User: The target is a DUF1878 domain-containing protein from an unclassified Exiguobacterium.

Target sequence: MSDESLKLIEKIQKLEEIVEHLSFKQDLIFYDNNVNKFLYEYDINKNQFSQIMDVMDEFETKINNNEPVDHRAFEEIIYEVIPQQKGNYHFAEALARNFWEDRRWEEVFINLYGYMEKYKYYQRGL

Starting binder sequence: PRSIATQVARAERRVFYSDDGELEPEESVRAIRALSPEVRAQFERVLRMRAARGHPRARLLLSLLQ

Co-folded model of the target and the binder:
Amino acid sequence: MSDESLKLIEKIQKLEEIVEHLSFKQDLIFYDNNVNKFLYEYDINKNQFSQIMDVMDEFETKINNNEPVDHRAFEEIIYEVIPQQKGNYHFAEALARNFWEDRRWEEVFINLYGYMEKYKYYQRGL
Amino acid sequence: PRSIATQVARAERRVFYSDDGELEPEESVRAIRALSPEVRAQFERVLRMRAARGHPRARLLLSLLQ
């Protein structure tokens, strides 16, 4: 395969990645909820979102099995998925809160953050 | 029990956002048909909304679900 053909293939692959990401962002606009707004605002890509949902599901499963959960462990995993948000100390907490507001994986936010003083009024509506 | 919204999100994750790419159309239809009636109704509303906006995968799945 010629060098020119290899360069064209690489360029096509990069363009396909850009198109995929733009298509994902378009879907976030058209299916409007709190999580999708959050994903759009922070430029979270499709693969990162997929991994985030796996994390939410794993933590919900642990909670349902009465396994101990810790917000520090949750945050470490989230920042591994989205390293560009390291240093934004409230990012993972806000992510979990947005899922709770959309009524998705509600147990995760409640069990990781619901004990905190700033969220005691949220518990009254539970 | 998990909320309807969570179950819809899990179905969306499986159908559209799988690590191995999108499920094959036949596998997607099976997964959708396996949902409870309430969850399936909500998932199909999401499919109809996406299809109306030109999402080709959603249009295909709706045609297969009939």

Reply: Every structure and binding change I describe is a computational prediction, not an observation.

User: Where does a binder with R to A at position 13 and R to E at position 53 stand relative to the starting design in predicted binding?

Reply: Behind it. Binder R13, in helix 1, hydrogen-bonds to target S50, lies against M53 and forms a salt bridge with D54. Binder R53, in helix 3, rests on target F30 and hydrogen-bonds to its backbone. Neither replacement can reproduce arginine's bonds, so either could be responsible. The candidate has no reliable placement on the target.

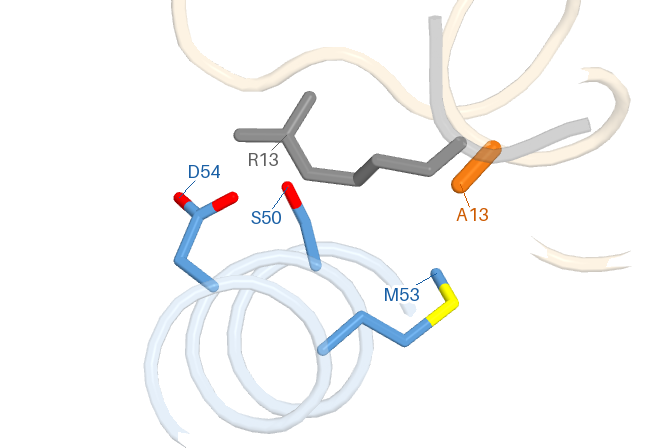
R to A at position 13, overlaid on the starting pose near target S50, M53 and D54, with the old side chain gray, the new one orange and target residues blue. Only one of the repeated predictions is pictured each time, with dashes for its possible hydrogen bonds; a bond that most other predictions lack is treated as absent in the text.

User: Before I order A to Q at position 9 with E to D at position 12, are they predicted to hurt binding?

Reply: Yes, predicted binding suffers. Binder A9 nestles against target R104 and W105, while binder E12 only grazes target Y31. Glutamine may be too large for alanine's space, but the pairing prevents assigning blame, and the new arrangement is uncertain.

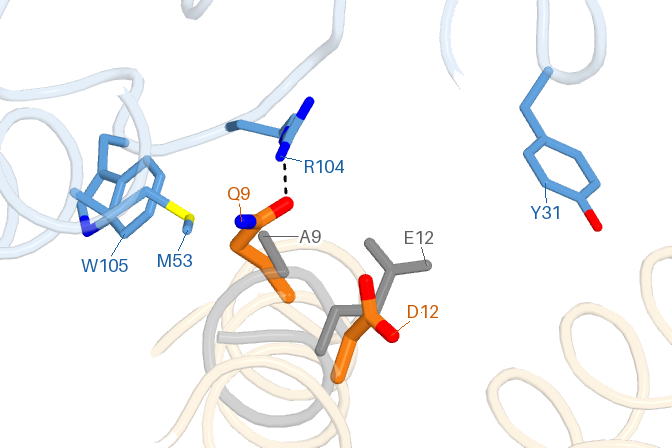
A to Q at position 9 and E to D at position 12, with target Y31, M53, R104 and W105.

User: Would E to I at position 12 alone be expected to bind better or worse than the running best?

Reply: Worse, and without a dependable binding mode. Isoleucine removes a negative charge from helix 1, but the glutamate's faint contact with target Y31 does not explain the decline.

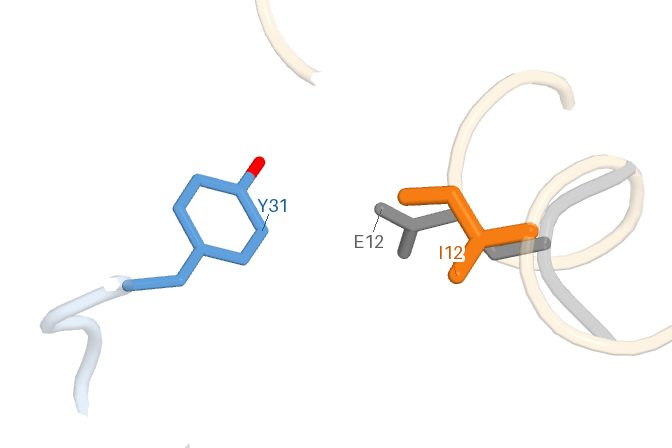
E to I at position 12, overlaid on the earlier pose near target Y31.

User: What does S to T at position 3 do to the modelled strength of the complex?

Reply: It weakens it in the model. Binder S3, in the loop before helix 1, hydrogen-bonds to the backbone of target R103. Threonine keeps a hydroxyl, but its extra methyl might upset the local geometry. That is a guess, since the candidate's position is unresolved.

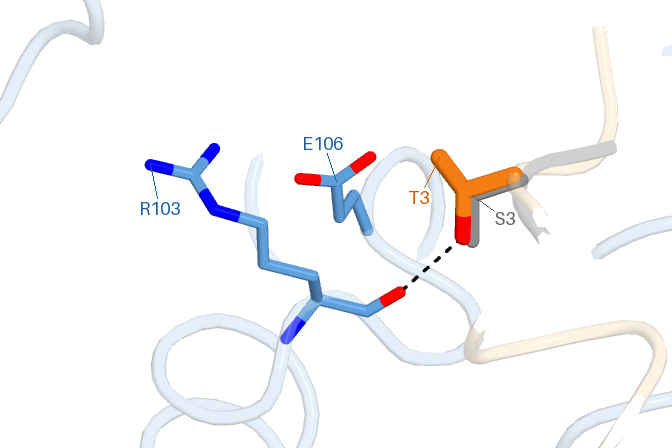
S to T at position 3, with target R103 and E106.

User: Is R to S at position 2 predicted to disrupt association with the target?

Reply: No, predicted association improves, and this becomes the running best. In the opening loop, binder R2 forms salt bridges with target D57 and E60 and a hydrogen bond with T61. Serine makes just a hydrogen bond to E60, while binder R10 gains a salt bridge to that residue. Perhaps the two arginines compete for one acidic patch.

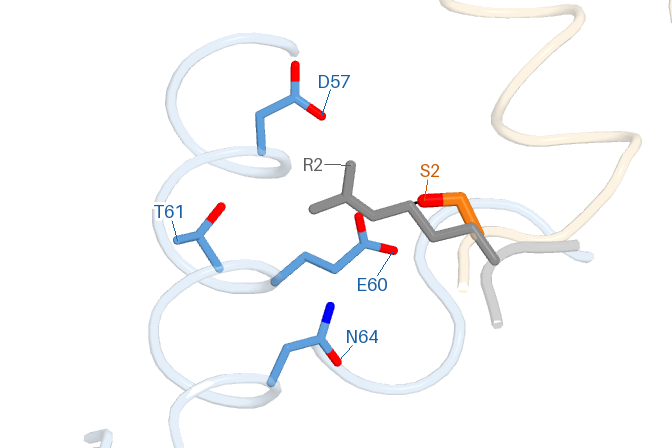
R to S at position 2, with target D57, E60, T61 and N64.

User: Tell me whether S to R at position 2, R to A at position 10 and H to D at position 55 together gain or lose predicted affinity.

Reply: They lose a great deal of predicted affinity, leaving no credible docking. The first undoes the previous substitution, and the second removes helix 1 salt bridges to target D57 and E60. Binder H55, in a loop, touches target F30 and hydrogen-bonds to D27, which an aspartate could repel. Any of these might contribute.

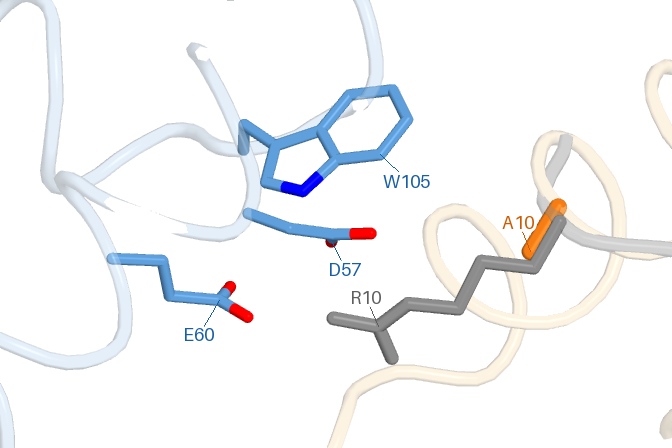
R to A at position 10, overlaid on the earlier pose near target D57, E60 and W105.

User: Where do the predictions put E to D at position 12, E to P at position 22 and R to Y at position 57, taken together?

Reply: Far behind the running best, with no settled placement. Binder E12 now forms a salt bridge with target R104, which the shorter aspartate may struggle to reach. Binder E22, in a loop, and R57, in helix 4, have no lasting target contacts, though replacing them could affect the fold.

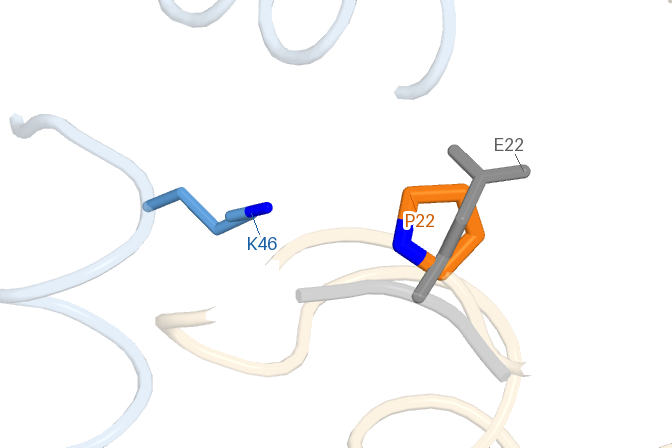
E to P at position 22, overlaid on the earlier pose near target K46.

User: Should I expect R to L at position 13 to hurt binding?

Reply: Yes, predicted binding suffers badly, and the docking becomes uncertain. Leucine could in principle cover target M53, but cannot supply arginine's hydrogen bond to target S50 or salt bridge to D54. This lone substitution suggests that the site needs arginine's polar tip.

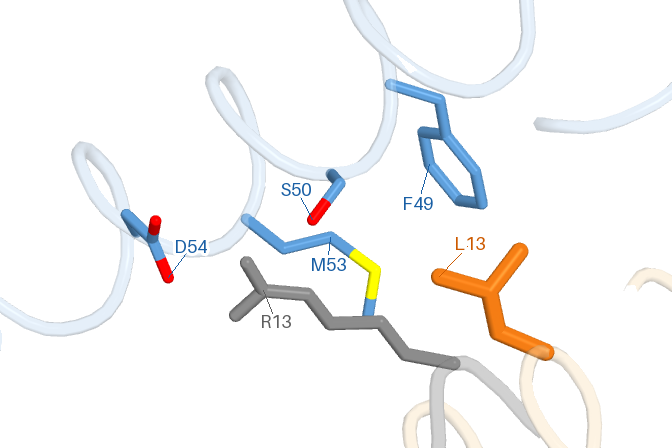
R to L at position 13, with target F49, S50, M53 and D54.

User: Is A to E at position 9 predicted to bind better or worse?

Reply: Much worse, with no trustworthy arrangement of the complex. Although target R104 offers an opposite charge, binder A9 fits closely against it and W105. Room probably matters more here than charge pairing.

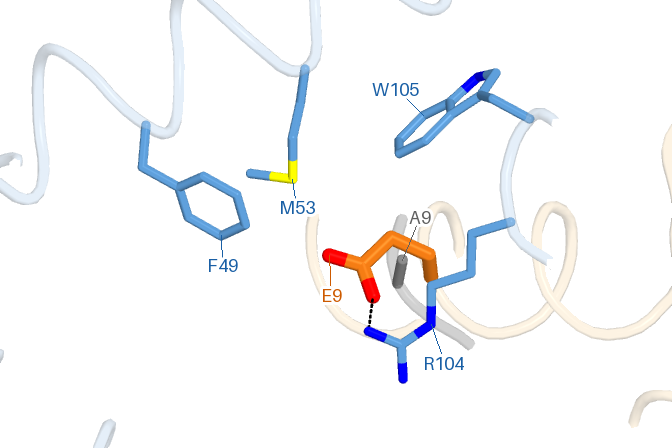
A to E at position 9, with target F49, M53, R104 and W105.

User: What does M to A at position 49 do to the computed strength of the complex?

Reply: Nothing notable, so the running best keeps its methionine. This helix 3 residue touches target Y31 both before and after, suggesting that the long side chain adds little.

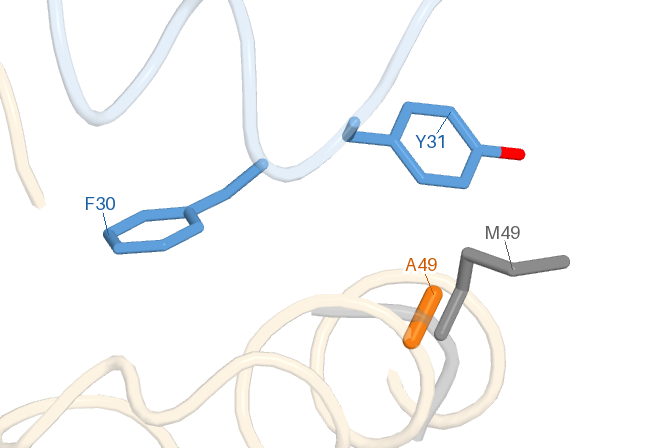
M to A at position 49, with target F30 and Y31.

User: Do F to Y at position 16, Y to R at position 17 and R to Y at position 53 disrupt the modelled association?

Reply: Yes, severely, and no clear binding mode emerges. Binder F16 merely brushes target K46, but Y17 lies among target F24, D27, K46 and F49, where a flexible, charged arginine may fit poorly. Binder R53 rests on target F30 and pairs with D32, a salt bridge tyrosine cannot make. Their separate effects are unknown.

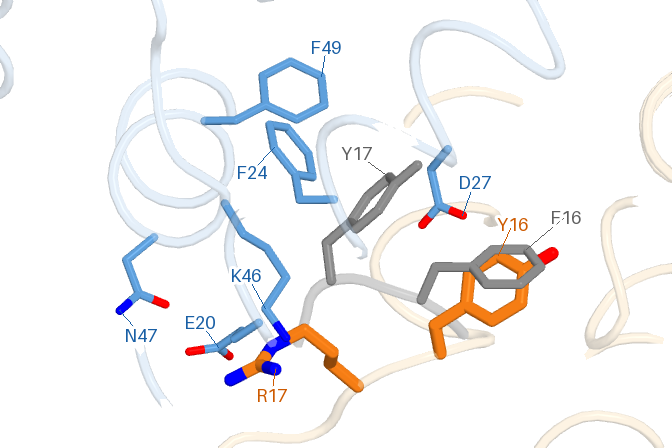
Y to R at position 17 and F to Y at position 16, overlaid on the earlier pose near target E20, F24, D27, K46, N47 and F49.

User: Does predicted affinity rise or fall with A to R at position 9, R to S at position 50 and R to L at position 57?

Reply: It falls sharply, and the candidate cannot be placed reliably. Binder R50, in helix 3, leans on target F30 and Y31, while binder R57 has no stable contact. Given the earlier results at position 9, I suspect the bulky arginine beside target R104 and W105, but cannot isolate it.

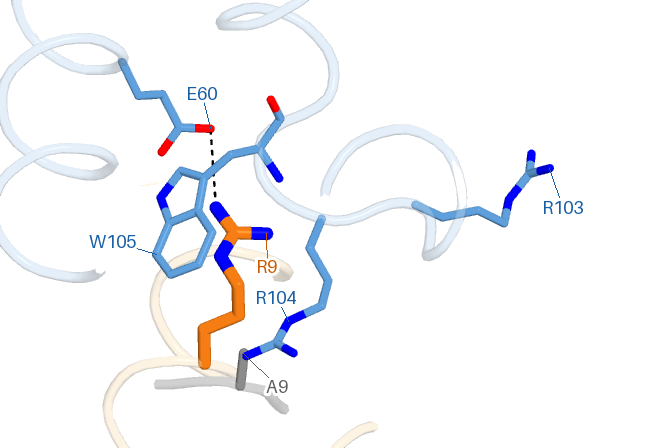
A to R at position 9, with target E60, R103, R104 and W105.

User: Where does Y to N at position 17 stand in predicted binding?

Reply: Far behind the running best, with its docking in doubt. Binder Y17, at the end of helix 1, spreads its ring against target F24, D27, K46 and F49. Small, polar asparagine probably cannot fill that partly aromatic site.

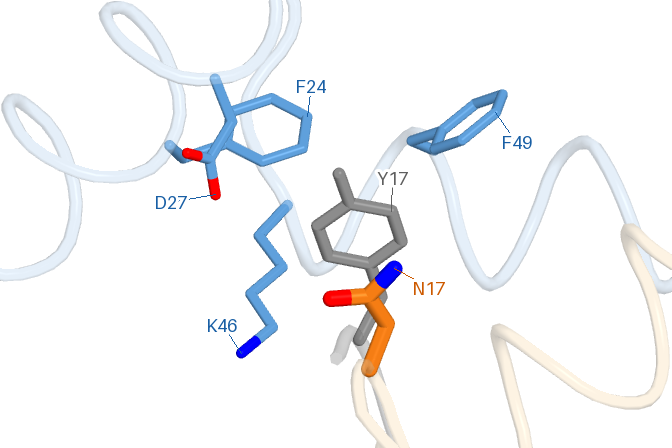
Y to N at position 17, with target F24, D27, K46 and F49.

User: Before I order A to F at position 9, R to E at position 10 and R to F at position 53, is binding expected to suffer?

Reply: Yes, heavily, and the model finds no convincing fit. Phenylalanine at binder position 9 may crowd target R104 and W105, and glutamate at 10 could repel target D57 and E60, arginine's salt-bridge partners. Phenylalanine at 53 might still meet target F30 but cannot pair with D32. All are plausible causes.

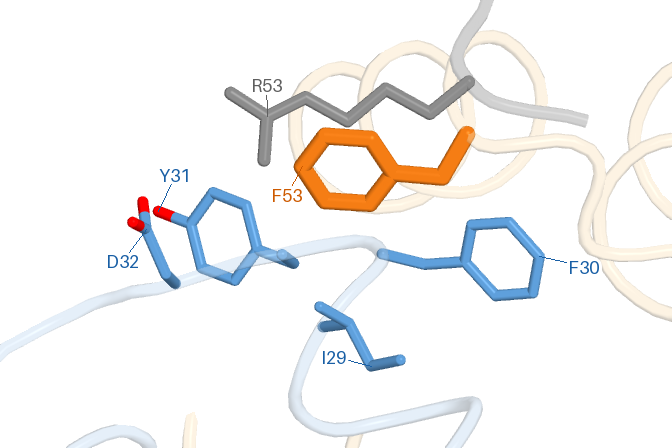
R to F at position 53, overlaid on the earlier pose near target I29, F30, Y31 and D32.

User: Would R to H at position 10, D to E at position 19 and E to P at position 24 be predicted to bind better or worse?

Reply: Better, and all three carry into the new running best. Binder H10 trades arginine's salt bridges for a hydrogen bond to target D57 and contact with W105, so its ring may suit both neighbors. Loop position 19 goes from skimming target S50 to skimming target E20 and K46, and position 24 stays clear of the interface.

Binder A5 and S18 also gain backbone hydrogen bonds to target R104 and K46, respectively, though binder Y17 loses target F49 and binder E22 approaches the like-charged target D27. No one substitution can take the credit.

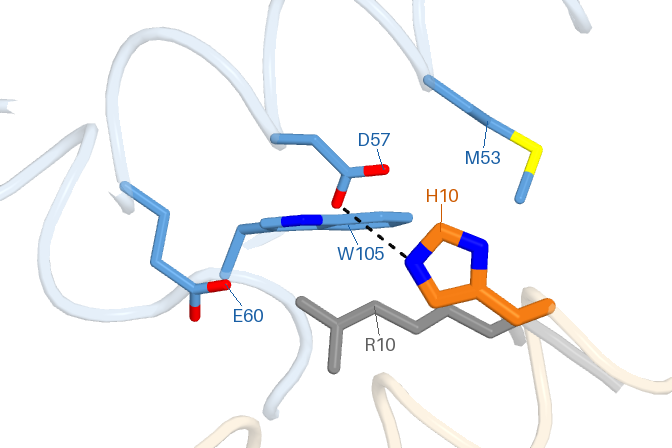
R to H at position 10, with target M53, D57, E60 and W105.

User: What does S to W at position 18 do to the modelled strength of the complex?

Reply: It weakens it greatly. This loop residue keeps its backbone hydrogen bond to target K46, but the large ring adds no contact. Binder A5 loses its bond to target R104 and binder R13 a salt bridge to target D57, although the E22 charge conflict disappears. Tryptophan may shift how the binder sits.

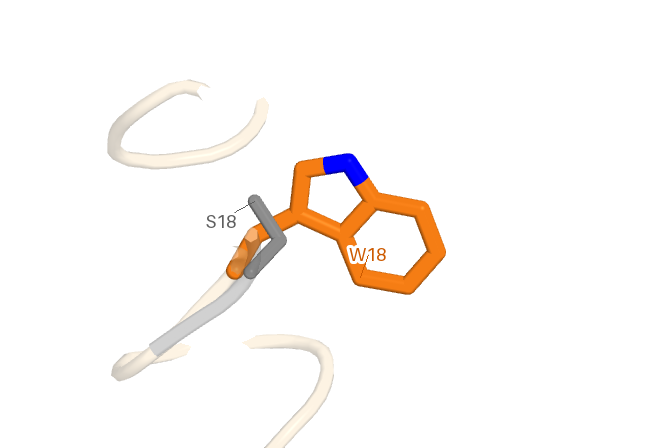
S to W at position 18, with no target residue close enough to be drawn.

User: Is R to L at position 50 predicted to disrupt association?

Reply: No, predicted association is much stronger, making this the running best. Like arginine, leucine lies against target F30 and Y31. Binder E12 now touches and hydrogen-bonds to target Y31, binder Y17 regains target F49, and the E22 charge conflict goes, though binder S3 loses its bond to target R103 and binder R13 its bridge to target D57. Removing a long, charged side chain may let the binder settle better around the rings.

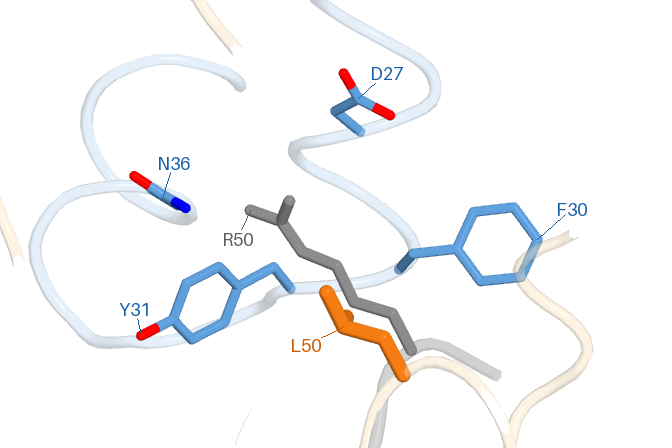
R to L at position 50, with target D27, F30, Y31 and N36.

User: Tell me whether L to S at position 50 with R to Q at position 57 gains or loses predicted affinity.

Reply: It gains predicted affinity, and both substitutions are kept. Binder S50 still touches target F30 and Y31, so a hydrophobic side chain seems unnecessary there. Binder Q57 lies against and hydrogen-bonds to target Y31, where arginine had no lasting contact. Binder F16 and H55 also reach that ring, and Y17 hydrogen-bonds to target N36, while binder E12 leaves Y31 and A5 loses its bond to target R104. Enclosing Y31 may help, but the two substitutions cannot be credited separately.

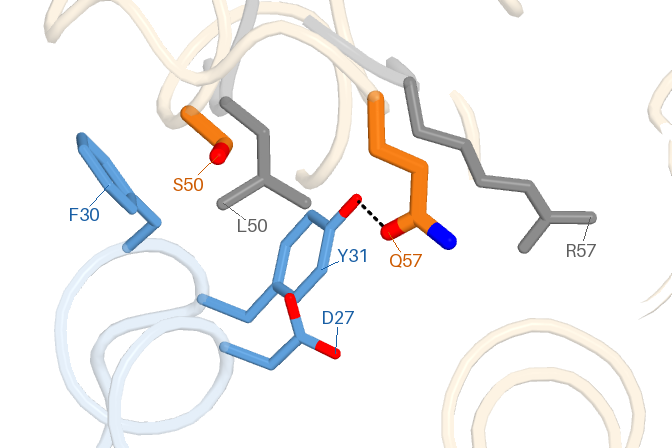
L to S at position 50 and R to Q at position 57, with target D27, F30 and Y31.

User: Where does the model put E to K at position 12 with L to Y at position 47?

Reply: Far behind the running best, with no dependable placement. Lysine replaces binder E12's salt bridge to target R104 with likely repulsion. Binder L47, in helix 3, only skirts target Y31, and a larger ring might crowd it. Either could be responsible.

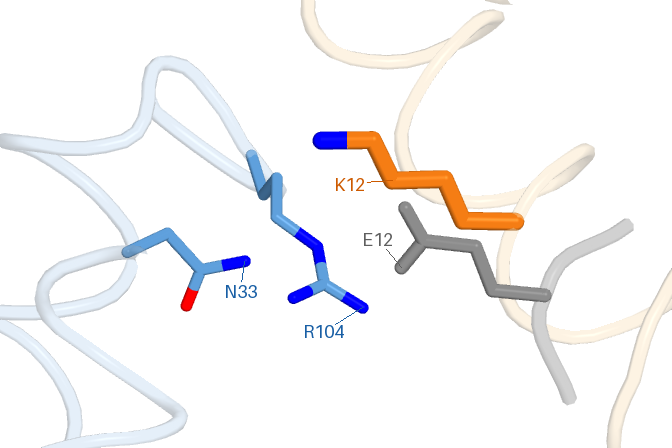
E to K at position 12, with target N33 and R104.

User: Which design is best overall, and what does this target want from a binder?

Reply: The best carries S2, H10, E19, P24, S50 and Q57. It has a confidently modelled interface and is predicted to bind far better than the start.

Final binder sequence: PSSIATQVAHAERRVFYSEDGELPPEESVRAIRALSPEVRAQFERVLRMSAARGHPQARLLLSLLQ

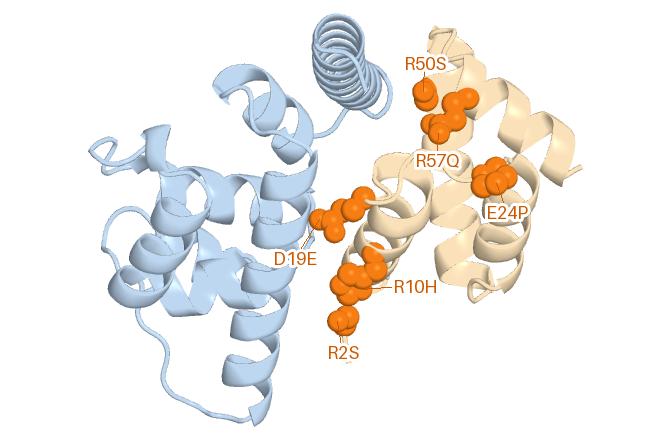
The final complex, with the target pale blue, the binder pale orange and side chains that differ from the start as orange spheres.

Along binder helix 1, the predictions favor a small alanine at 9 against target R104 and W105, glutamate at 12 to pair with R104, arginine at 13 for target S50, M53 and D54, and tyrosine at 17 among target F24, K46 and F49. Near target E60 and D57, they favor serine at 2 and histidine at 10, the latter only as part of a combination.

Around target F30 and Y31, they favor a shorter, uncharged residue at binder position 50, with serine there and glutamine at 57 doing best together. Binder R53 and H55 seem worth keeping for their hydrogen bonds to target F30 and D27, though neither is changed alone. Position 49 tolerates alanine.

The predictions argue against enlarging binder position 9, losing the glutamate at 12, the arginine at 13 or the ring at 17, and placing threonine at 3 or tryptophan at 18.